Q: The target is an SRPBCC family protein from the Terrabacteria group: MSIDIDAPPEAVWPYLVEPEKTMEWFTALKRFDWTSEPGGVGSTFYWLEEASGRQFNINFETTEWEPNRVFAYRMTDGDFFKSYDERWTIDEIPGGCRFTFNDHIVFPYGPIGWIIGYFAARNAATEGAEIRENLKRIVEAEAN

The starting binder is a nanobody, numbered sequentially along its chain: EVQLVESGGGLVQAGGSLRLSCVASGITVEDAVLAWYRQPPGNERDWVATIYEDEEFYADSVKGRFTVSRDNAKNTLYLQMNSLEPEDTATYYCWDYWNKIWGQGTLVTVSS

Predicted structure:
Amino acid sequence: MSIDIDAPPEAVWPYLVEPEKTMEWFTALKRFDWTSEPGGVGSTFYWLEEASGRQFNINFETTEWEPNRVFAYRMTDGDFFKSYDERWTIDEIPGGCRFTFNDHIVFPYGPIGWIIGYFAARNAATEGAEIRENLKRIVEAEAN
Amino acid sequence: EVQLVESGGGLVQAGGSLRLSCVASGITVEDAVLAWYRQPPGNERDWVATIYEDEEFYADSVKGRFTVSRDNAKNTLYLQMNSLEPEDTATYYCWDYWNKIWGQGTLVTVSS
Repeated sequence: MSIDIDAPPEAVWPYLVEPEKTMEWFTALKRFDWTSEPGGVGSTFYWLEEASGRQFNINFETTEWEPNRVFAYRMTDGDFFKSYDERWTIDEIPGGCRFTFNDHIVFPYGPIGWIIGYFAARNAATEGAEIRENLKRIVEAEAN
Repeated sequence: EVQLVESGGGLVQAGGSLRLSCVASGITVEDAVLAWYRQPPGNERDWVATIYEDEEFYADSVKGRFTVSRDNAKNTLYLQMNSLEPEDTATYYCWDYWNKIWGQGTLVTVSS
């Protein structure tokens, strides 16, 4: 799932890794705290994420780090999820960049977890598009 | 405090029908993720049916025979069980996915 942004990768990157900027566009995210020195593979951070009226405490470890290009991470400890992996990429294209959001989230408890995950994947096409449009709008406004 | 109370179990002959109820308190069934499970004698609890996002989901063994539904005004989840078979004999439980709360269960015995 991706969106094209009329700005260079360097304009997008702060909005992926700086807590205050991330929370401007990723509205489900209610708290984002680095729990180690920020950045680099093995760095750690905490999210308080809200979905469907419920809040989830999640601790992550960075698994890929390429400034202005890749930020990937996995859950190490959290309230509910069986697993939670995400990969954010920024690819340079003519006239700007392409931001791509790729997640793999697994819910617990067998068949019910699968059902919830199925609907989460369906909803990601709609709700994820709105969030990506928020990022595009905010970054492009700053560039102009 | 979240509580789930099942009722409607009993003895029924094969081919018969029963309707189970799960009355909830401390939560709203419309906003919850509630499921029916069953535990056959000497076995583990198996998932039976769930309503999620206004859609119904069933284990393969009960499709076409069981119907899950809810009545939001009564804060109650139902399981309509038709064409019952002796293999359906089990204690039936209501389960709250988010809070991980079980009801006490209601016994269904299907005789041949």

A: The structures and outcomes here are all predictions, with no binding measurements behind them.

Q: The first round is A35P, in the binder's CDR1, where Ala35 rests against target Ile112. What does proline do?

A: Predicted affinity is about the same, so the starting design remains the current lead. Pro35 also meets Ile112. Elsewhere, binder Lys100 gains a hydrogen bond to target Tyr109 while binder Tyr37 loses touch with Ile112, changes that may offset each other.

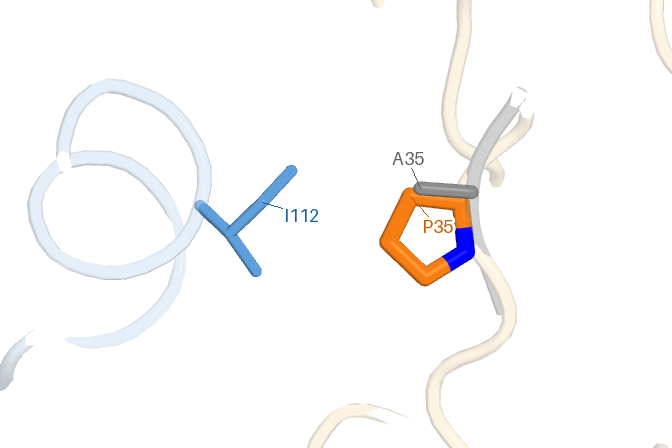
A35P beside target Ile112, with the old side chain in gray, the new one in orange and the target in blue. Throughout, dashed lines are the polar contacts of just the one model drawn; a bond that most other predictions lack is treated as absent in the text.

Q: In CDR2, binder Tyr52 lies against the target's helical residues Ile115, Ile116 and Phe119. What happens with Y52D?

A: Predicted affinity is far lower, and Tyr52 stays. The variant cannot be placed reliably on the target, so its contacts are unknown. A short, charged aspartate is probably a poor substitute for an aromatic ring on such a hydrophobic surface.

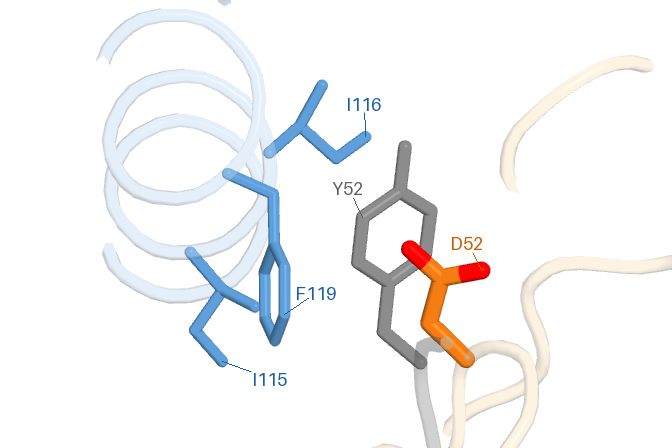
Y52D laid onto the earlier design's pose, with target Ile115, Ile116 and Phe119.

Q: Binder Tyr97, in CDR3, touches target Phe80, Tyr109, Ile112 and Ile116, and hydrogen-bonds to the backbone of Pro108. How does Y97F fare?

A: It lowers predicted affinity and is dropped. No dependable binding arrangement emerges. Phenylalanine lacks only the hydroxyl, which suggests that the bond to Pro108 helps hold the ring in place.

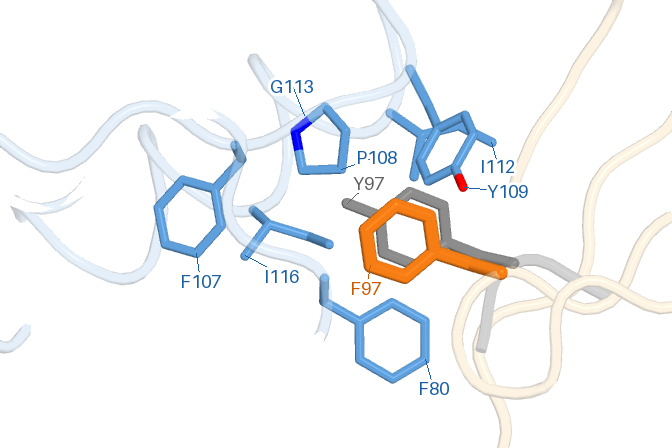
Y97F among target Phe80, Pro108, Tyr109, Ile112 and Ile116.

Q: What about K100E? The binder's Lys100, also in CDR3, leans on target Phe80 and Tyr109.

A: Predicted affinity is higher, making this the current lead. Glu100 keeps those neighbors, forms a salt bridge with target Arg54 and hydrogen-bonds to Tyr109. Binder Trp98 trades its packing against Arg54 for a hydrogen bond from its own backbone, and now touches and hydrogen-bonds to target Ser52. The likely benefit is a negative charge replacing a positive one near the arginine.

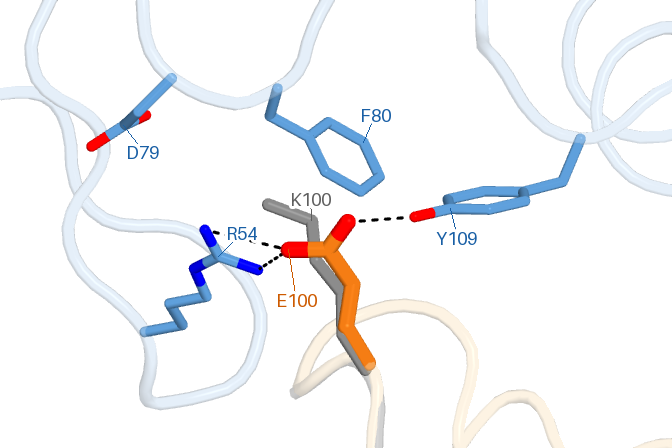
K100E with target Arg54, Asp79, Phe80 and Tyr109, the old binder laid onto the new pose.

Q: Next door, binder Asn99 only grazes target Arg54. What comes of N99H?

A: This raises predicted affinity, so it joins K100E in the current lead. His99 hydrogen-bonds to the backbone of target Gly53, although binder Trp98 loses its hydrogen bond to target Ser52. Histidine may reach that loop's backbone more readily than the smaller asparagine.

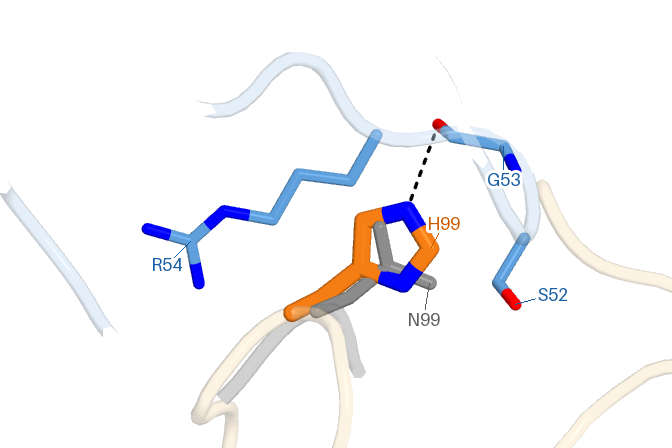
N99H near target Ser52, Gly53 and Arg54.

Q: Binder Trp98 now nestles among target Ser52, Phe56, Phe80, Phe107 and Ile116, its backbone bonded to Arg54. How does W98Q compare?

A: The variant has much lower predicted affinity and is set aside. Gln98 keeps none of that packing and instead hydrogen-bonds to the Ser52 backbone. The binder shifts: its Tyr37 moves to target Tyr109 and its Val33 meets Ile116, while its Tyr37 and Trp47 leave Ile112 and its Tyr52 leaves Ile115. Glutamine probably cannot fill the aromatic pocket as a broad indole ring does.

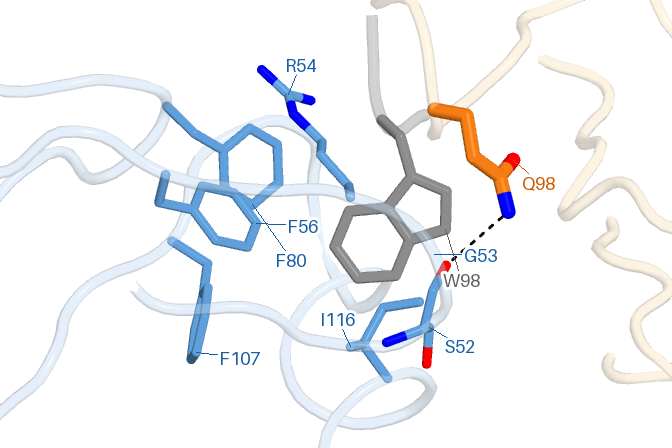
W98Q with target Ser52, Arg54, Phe56, Phe80, Phe107 and Ile116.

Q: Back in CDR2, binder Glu53 sits against target Phe119. What does E53Q give?

A: Essentially unchanged predicted affinity, so the current lead keeps Glu53. Gln53 still meets Phe119 and adds a hydrogen bond to target Asn123, while binder Trp47 loses contact with target Ile115. A new hydrogen bond may gain little when it merely replaces bonds to water.

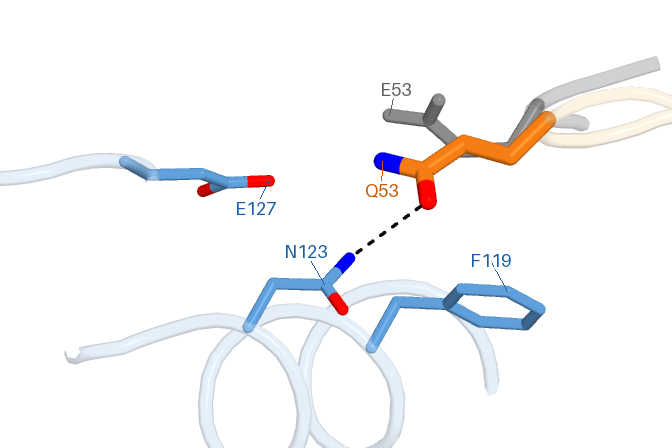
E53Q beside target Phe119, Asn123 and Glu127.

Q: Binder Glu100 pairs with target Arg54, touches Phe80 and Tyr109, and hydrogen-bonds to the latter. What is the effect of E100R?

A: Predicted affinity falls sharply, and glutamate is retained. Arg100 still touches and hydrogen-bonds to Tyr109, but the salt bridge and Phe80 contact are gone. Binder Trp98 also settles against Arg54 and loses target Ser52 and Ile116. Putting a positive charge near Arg54 plausibly turns attraction into repulsion.

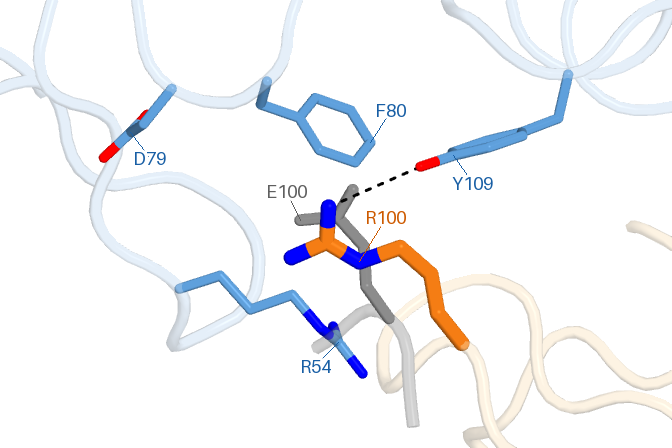
E100R with target Arg54, Asp79, Phe80 and Tyr109.

Q: In CDR1, binder Val33 just brushes target Ile112. How does V33Y turn out?

A: It comes out far lower in predicted affinity and is not kept. Tyr33 lies against target Ile116, and the contacts alone do not explain the drop. The ring may be too bulky to sit comfortably beside the helix.

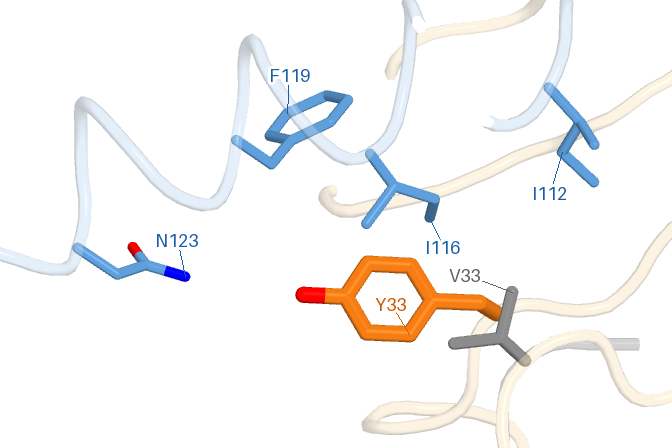
V33Y near target Ile112, Ile116, Phe119 and Asn123.

Q: And V33A, replacing that same valine at the edge of target Ile112?

A: Predicted affinity goes up, and the current lead becomes V33A+N99H+E100's parent replacement K100E together. Ala33 only skims target Ile116, but binder Tyr97 gains contact with target Gly113. Taken with the tyrosine result, this suggests that a small side chain here lets nearby residues settle closer to the helix.

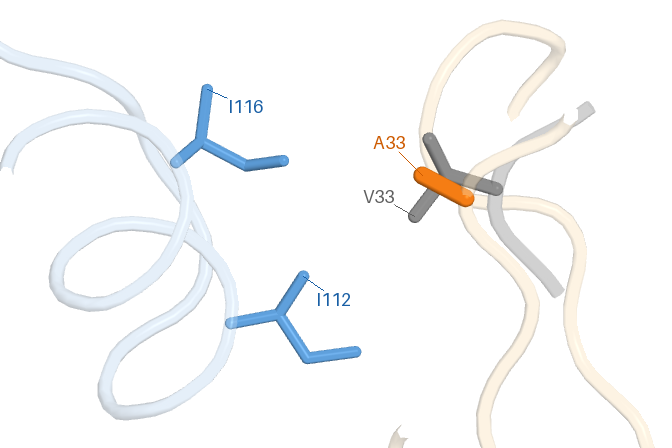
V33A beside target Ile112 and Ile116.

Q: With Ala33 in place, binder Glu53 still rests on target Phe119. What does E53Q do in this background?

A: Again predicted affinity hardly moves, and the current lead stands. Gln53 keeps the Phe119 contact and bonds to target Asn123, this time with nothing lost elsewhere. Neither the charge nor the added bond seems to matter much.

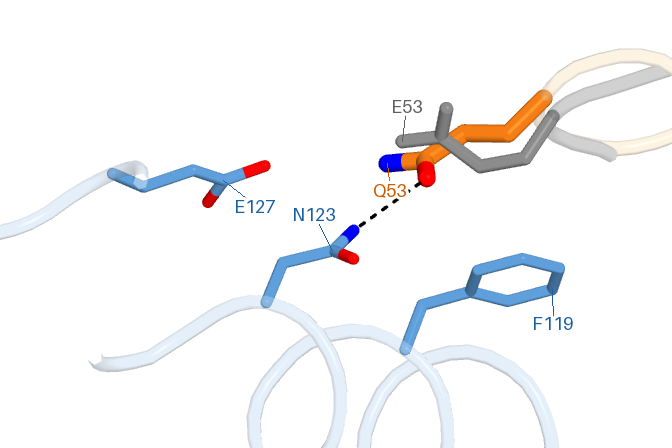
E53Q in the Ala33 background, with target Phe119, Asn123 and Glu127.

Q: Binder Glu55, in CDR2, touches target Phe119 and forms a salt bridge with Arg122. What follows from E55I?

A: Lower predicted affinity, so Glu55 remains. Ile55 still meets Phe119, and binder His99 picks up contact with target Arg54, but the salt bridge disappears. Hydrophobic contact apparently does not make up for the lost charge pairing.

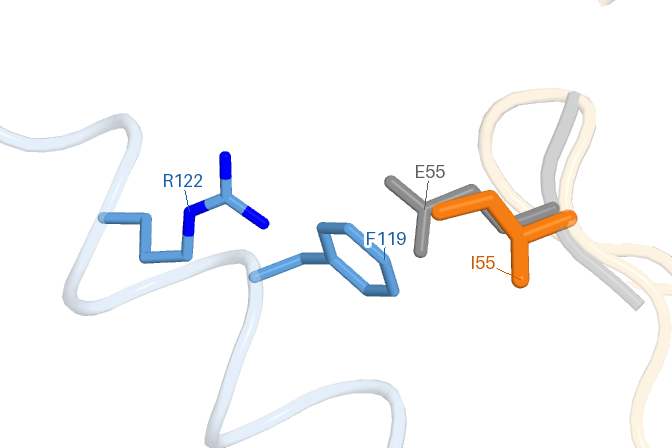
E55I next to target Phe119 and Arg122.

Q: The binder's Val29, in CDR1, has no consistent contact with the target. What about V29I?

A: Predicted affinity stays roughly level, and the replacement is not carried forward. Ile29 finds no lasting partner either, so the extra carbon probably sits outside the interface.

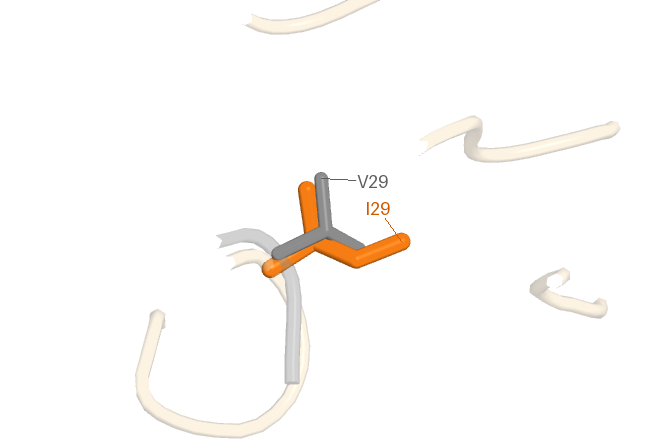
V29I, with no target residue close enough to be drawn.

Q: E100A replaces the binder glutamate that engages target Arg54, Phe80 and Tyr109. Where does that leave the design?

A: Far below the current lead in predicted affinity, so Glu100 stays. Ala100 scarcely reaches Tyr109 and can form neither the salt bridge nor the side-chain hydrogen bond. Binder His99 also loses its bond to target Gly53. Since lysine, arginine and alanine all trail glutamate, avoiding a positive charge seems insufficient: the carboxylate's own interactions probably count.

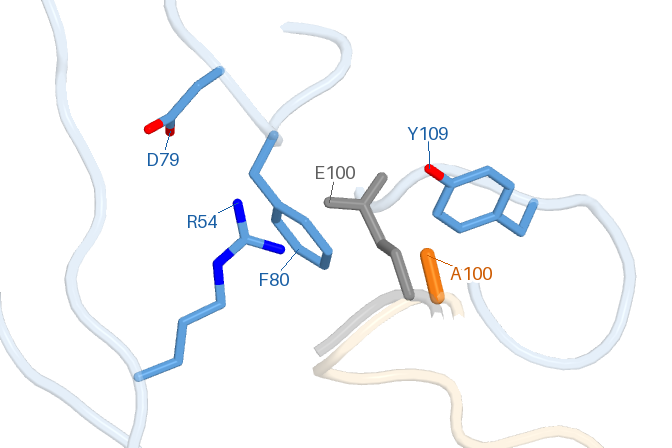
E100A with target Arg54, Asp79, Phe80 and Tyr109.

Q: Binder Tyr97 now contacts target Phe80, Pro108, Tyr109, Ile112, Gly113 and Ile116, and still bonds to the Pro108 backbone. What happens with Y97V?

A: There is a large drop in predicted affinity, and tyrosine is kept. Val97 reaches only Phe80, Ile112 and Ile116, without the hydrogen bond. Binder Ala35, Tyr37 and Trp47 all lose Ile112 too. Alongside Y97F, this suggests that the site favors both the ring's reach and its hydroxyl.

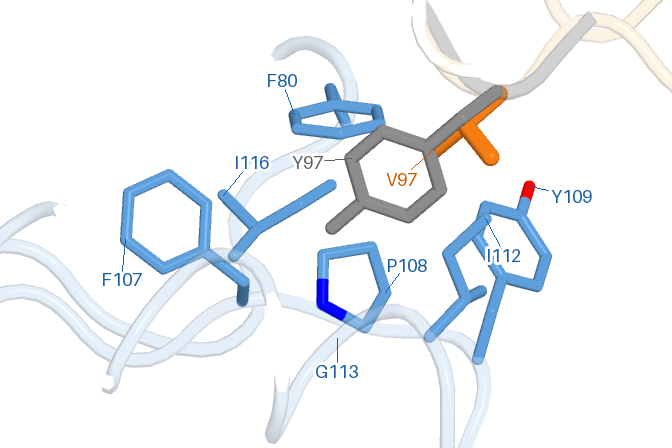
Y97V among target Phe80, Pro108, Tyr109, Ile112, Gly113 and Ile116.

Q: How about W98L, at the binder tryptophan surrounded by target Ser52, Phe56, Phe80, Phe107 and Ile116?

A: Predicted affinity is much lower, leaving the current lead unchanged. Leu98 keeps Ser52, Phe56, Phe80 and the backbone bond to target Arg54, but misses Phe107 and Ile116. Binder Trp95 loses target Ile112, and binder His99 its bond to Gly53. With both leucine and glutamine falling short, the pocket probably needs tryptophan's size and flat shape as well as its hydrophobicity.

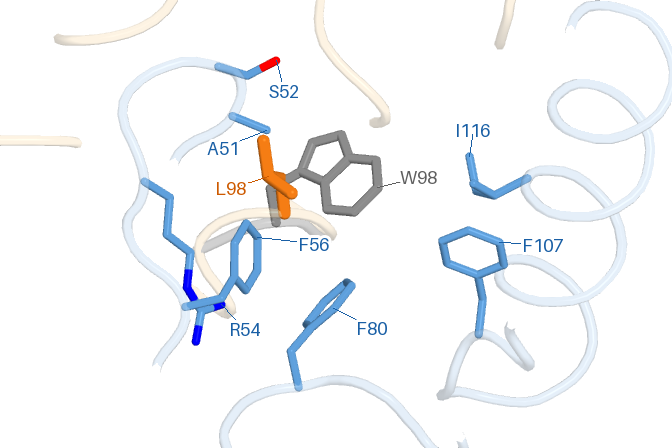
W98L with target Ser52, Arg54, Phe56, Phe80, Phe107 and Ile116.

Q: Which design is best overall?

A: It is V33A+N99H+K100E, with far higher predicted affinity than the start and a confidently modelled interface: EVQLVESGGGLVQAGGSLRLSCVASGITVEDAALAWYRQPPGNERDWVATIYEDEEFYADSVKGRFTVSRDNAKNTLYLQMNSLEPEDTATYYCWDYWHEIWGQGTLVTVSS

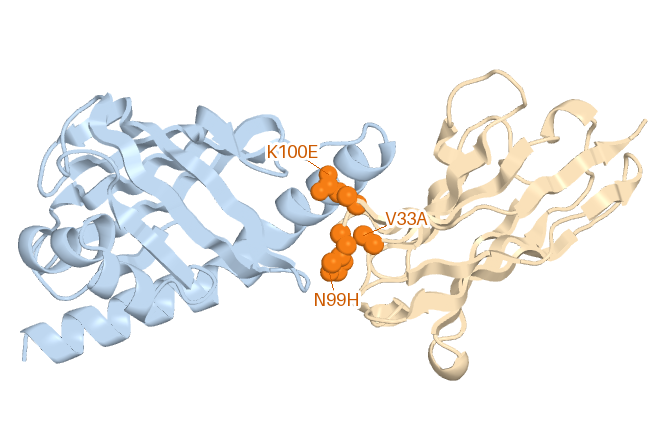
The whole final complex, with the target in pale blue, the binder in pale orange and the side chains changed by V33A+N99H+K100E as orange spheres.

Q: What does this target want from a binder?

A: The predictions favor aromatic cover for the target's hydrophobic helix face at Ile112, Ile115, Ile116 and Phe119. Binder Tyr52 appears important there, accompanied by Tyr37, Trp47, Phe57 and Trp95, whose individual contributions are untested. In CDR3, they favor tyrosine at 97, bonded to the backbone of target Pro108, and tryptophan at 98, filling the pocket of target Phe56, Phe80 and Phe107.

Around that core, they favor glutamates at binder positions 100 and 55, facing target Arg54 and Arg122, histidine at 99 to reach the target's Gly53 backbone, and a small residue at 33. The replacements tried at 29, 35 and 53 make little difference. The changes to avoid, on these predictions, are shrinking the aromatics at 52, 97 or 98, removing the Tyr97 hydroxyl, giving up either salt bridge, and placing a positive charge at 100 or a bulky ring at 33.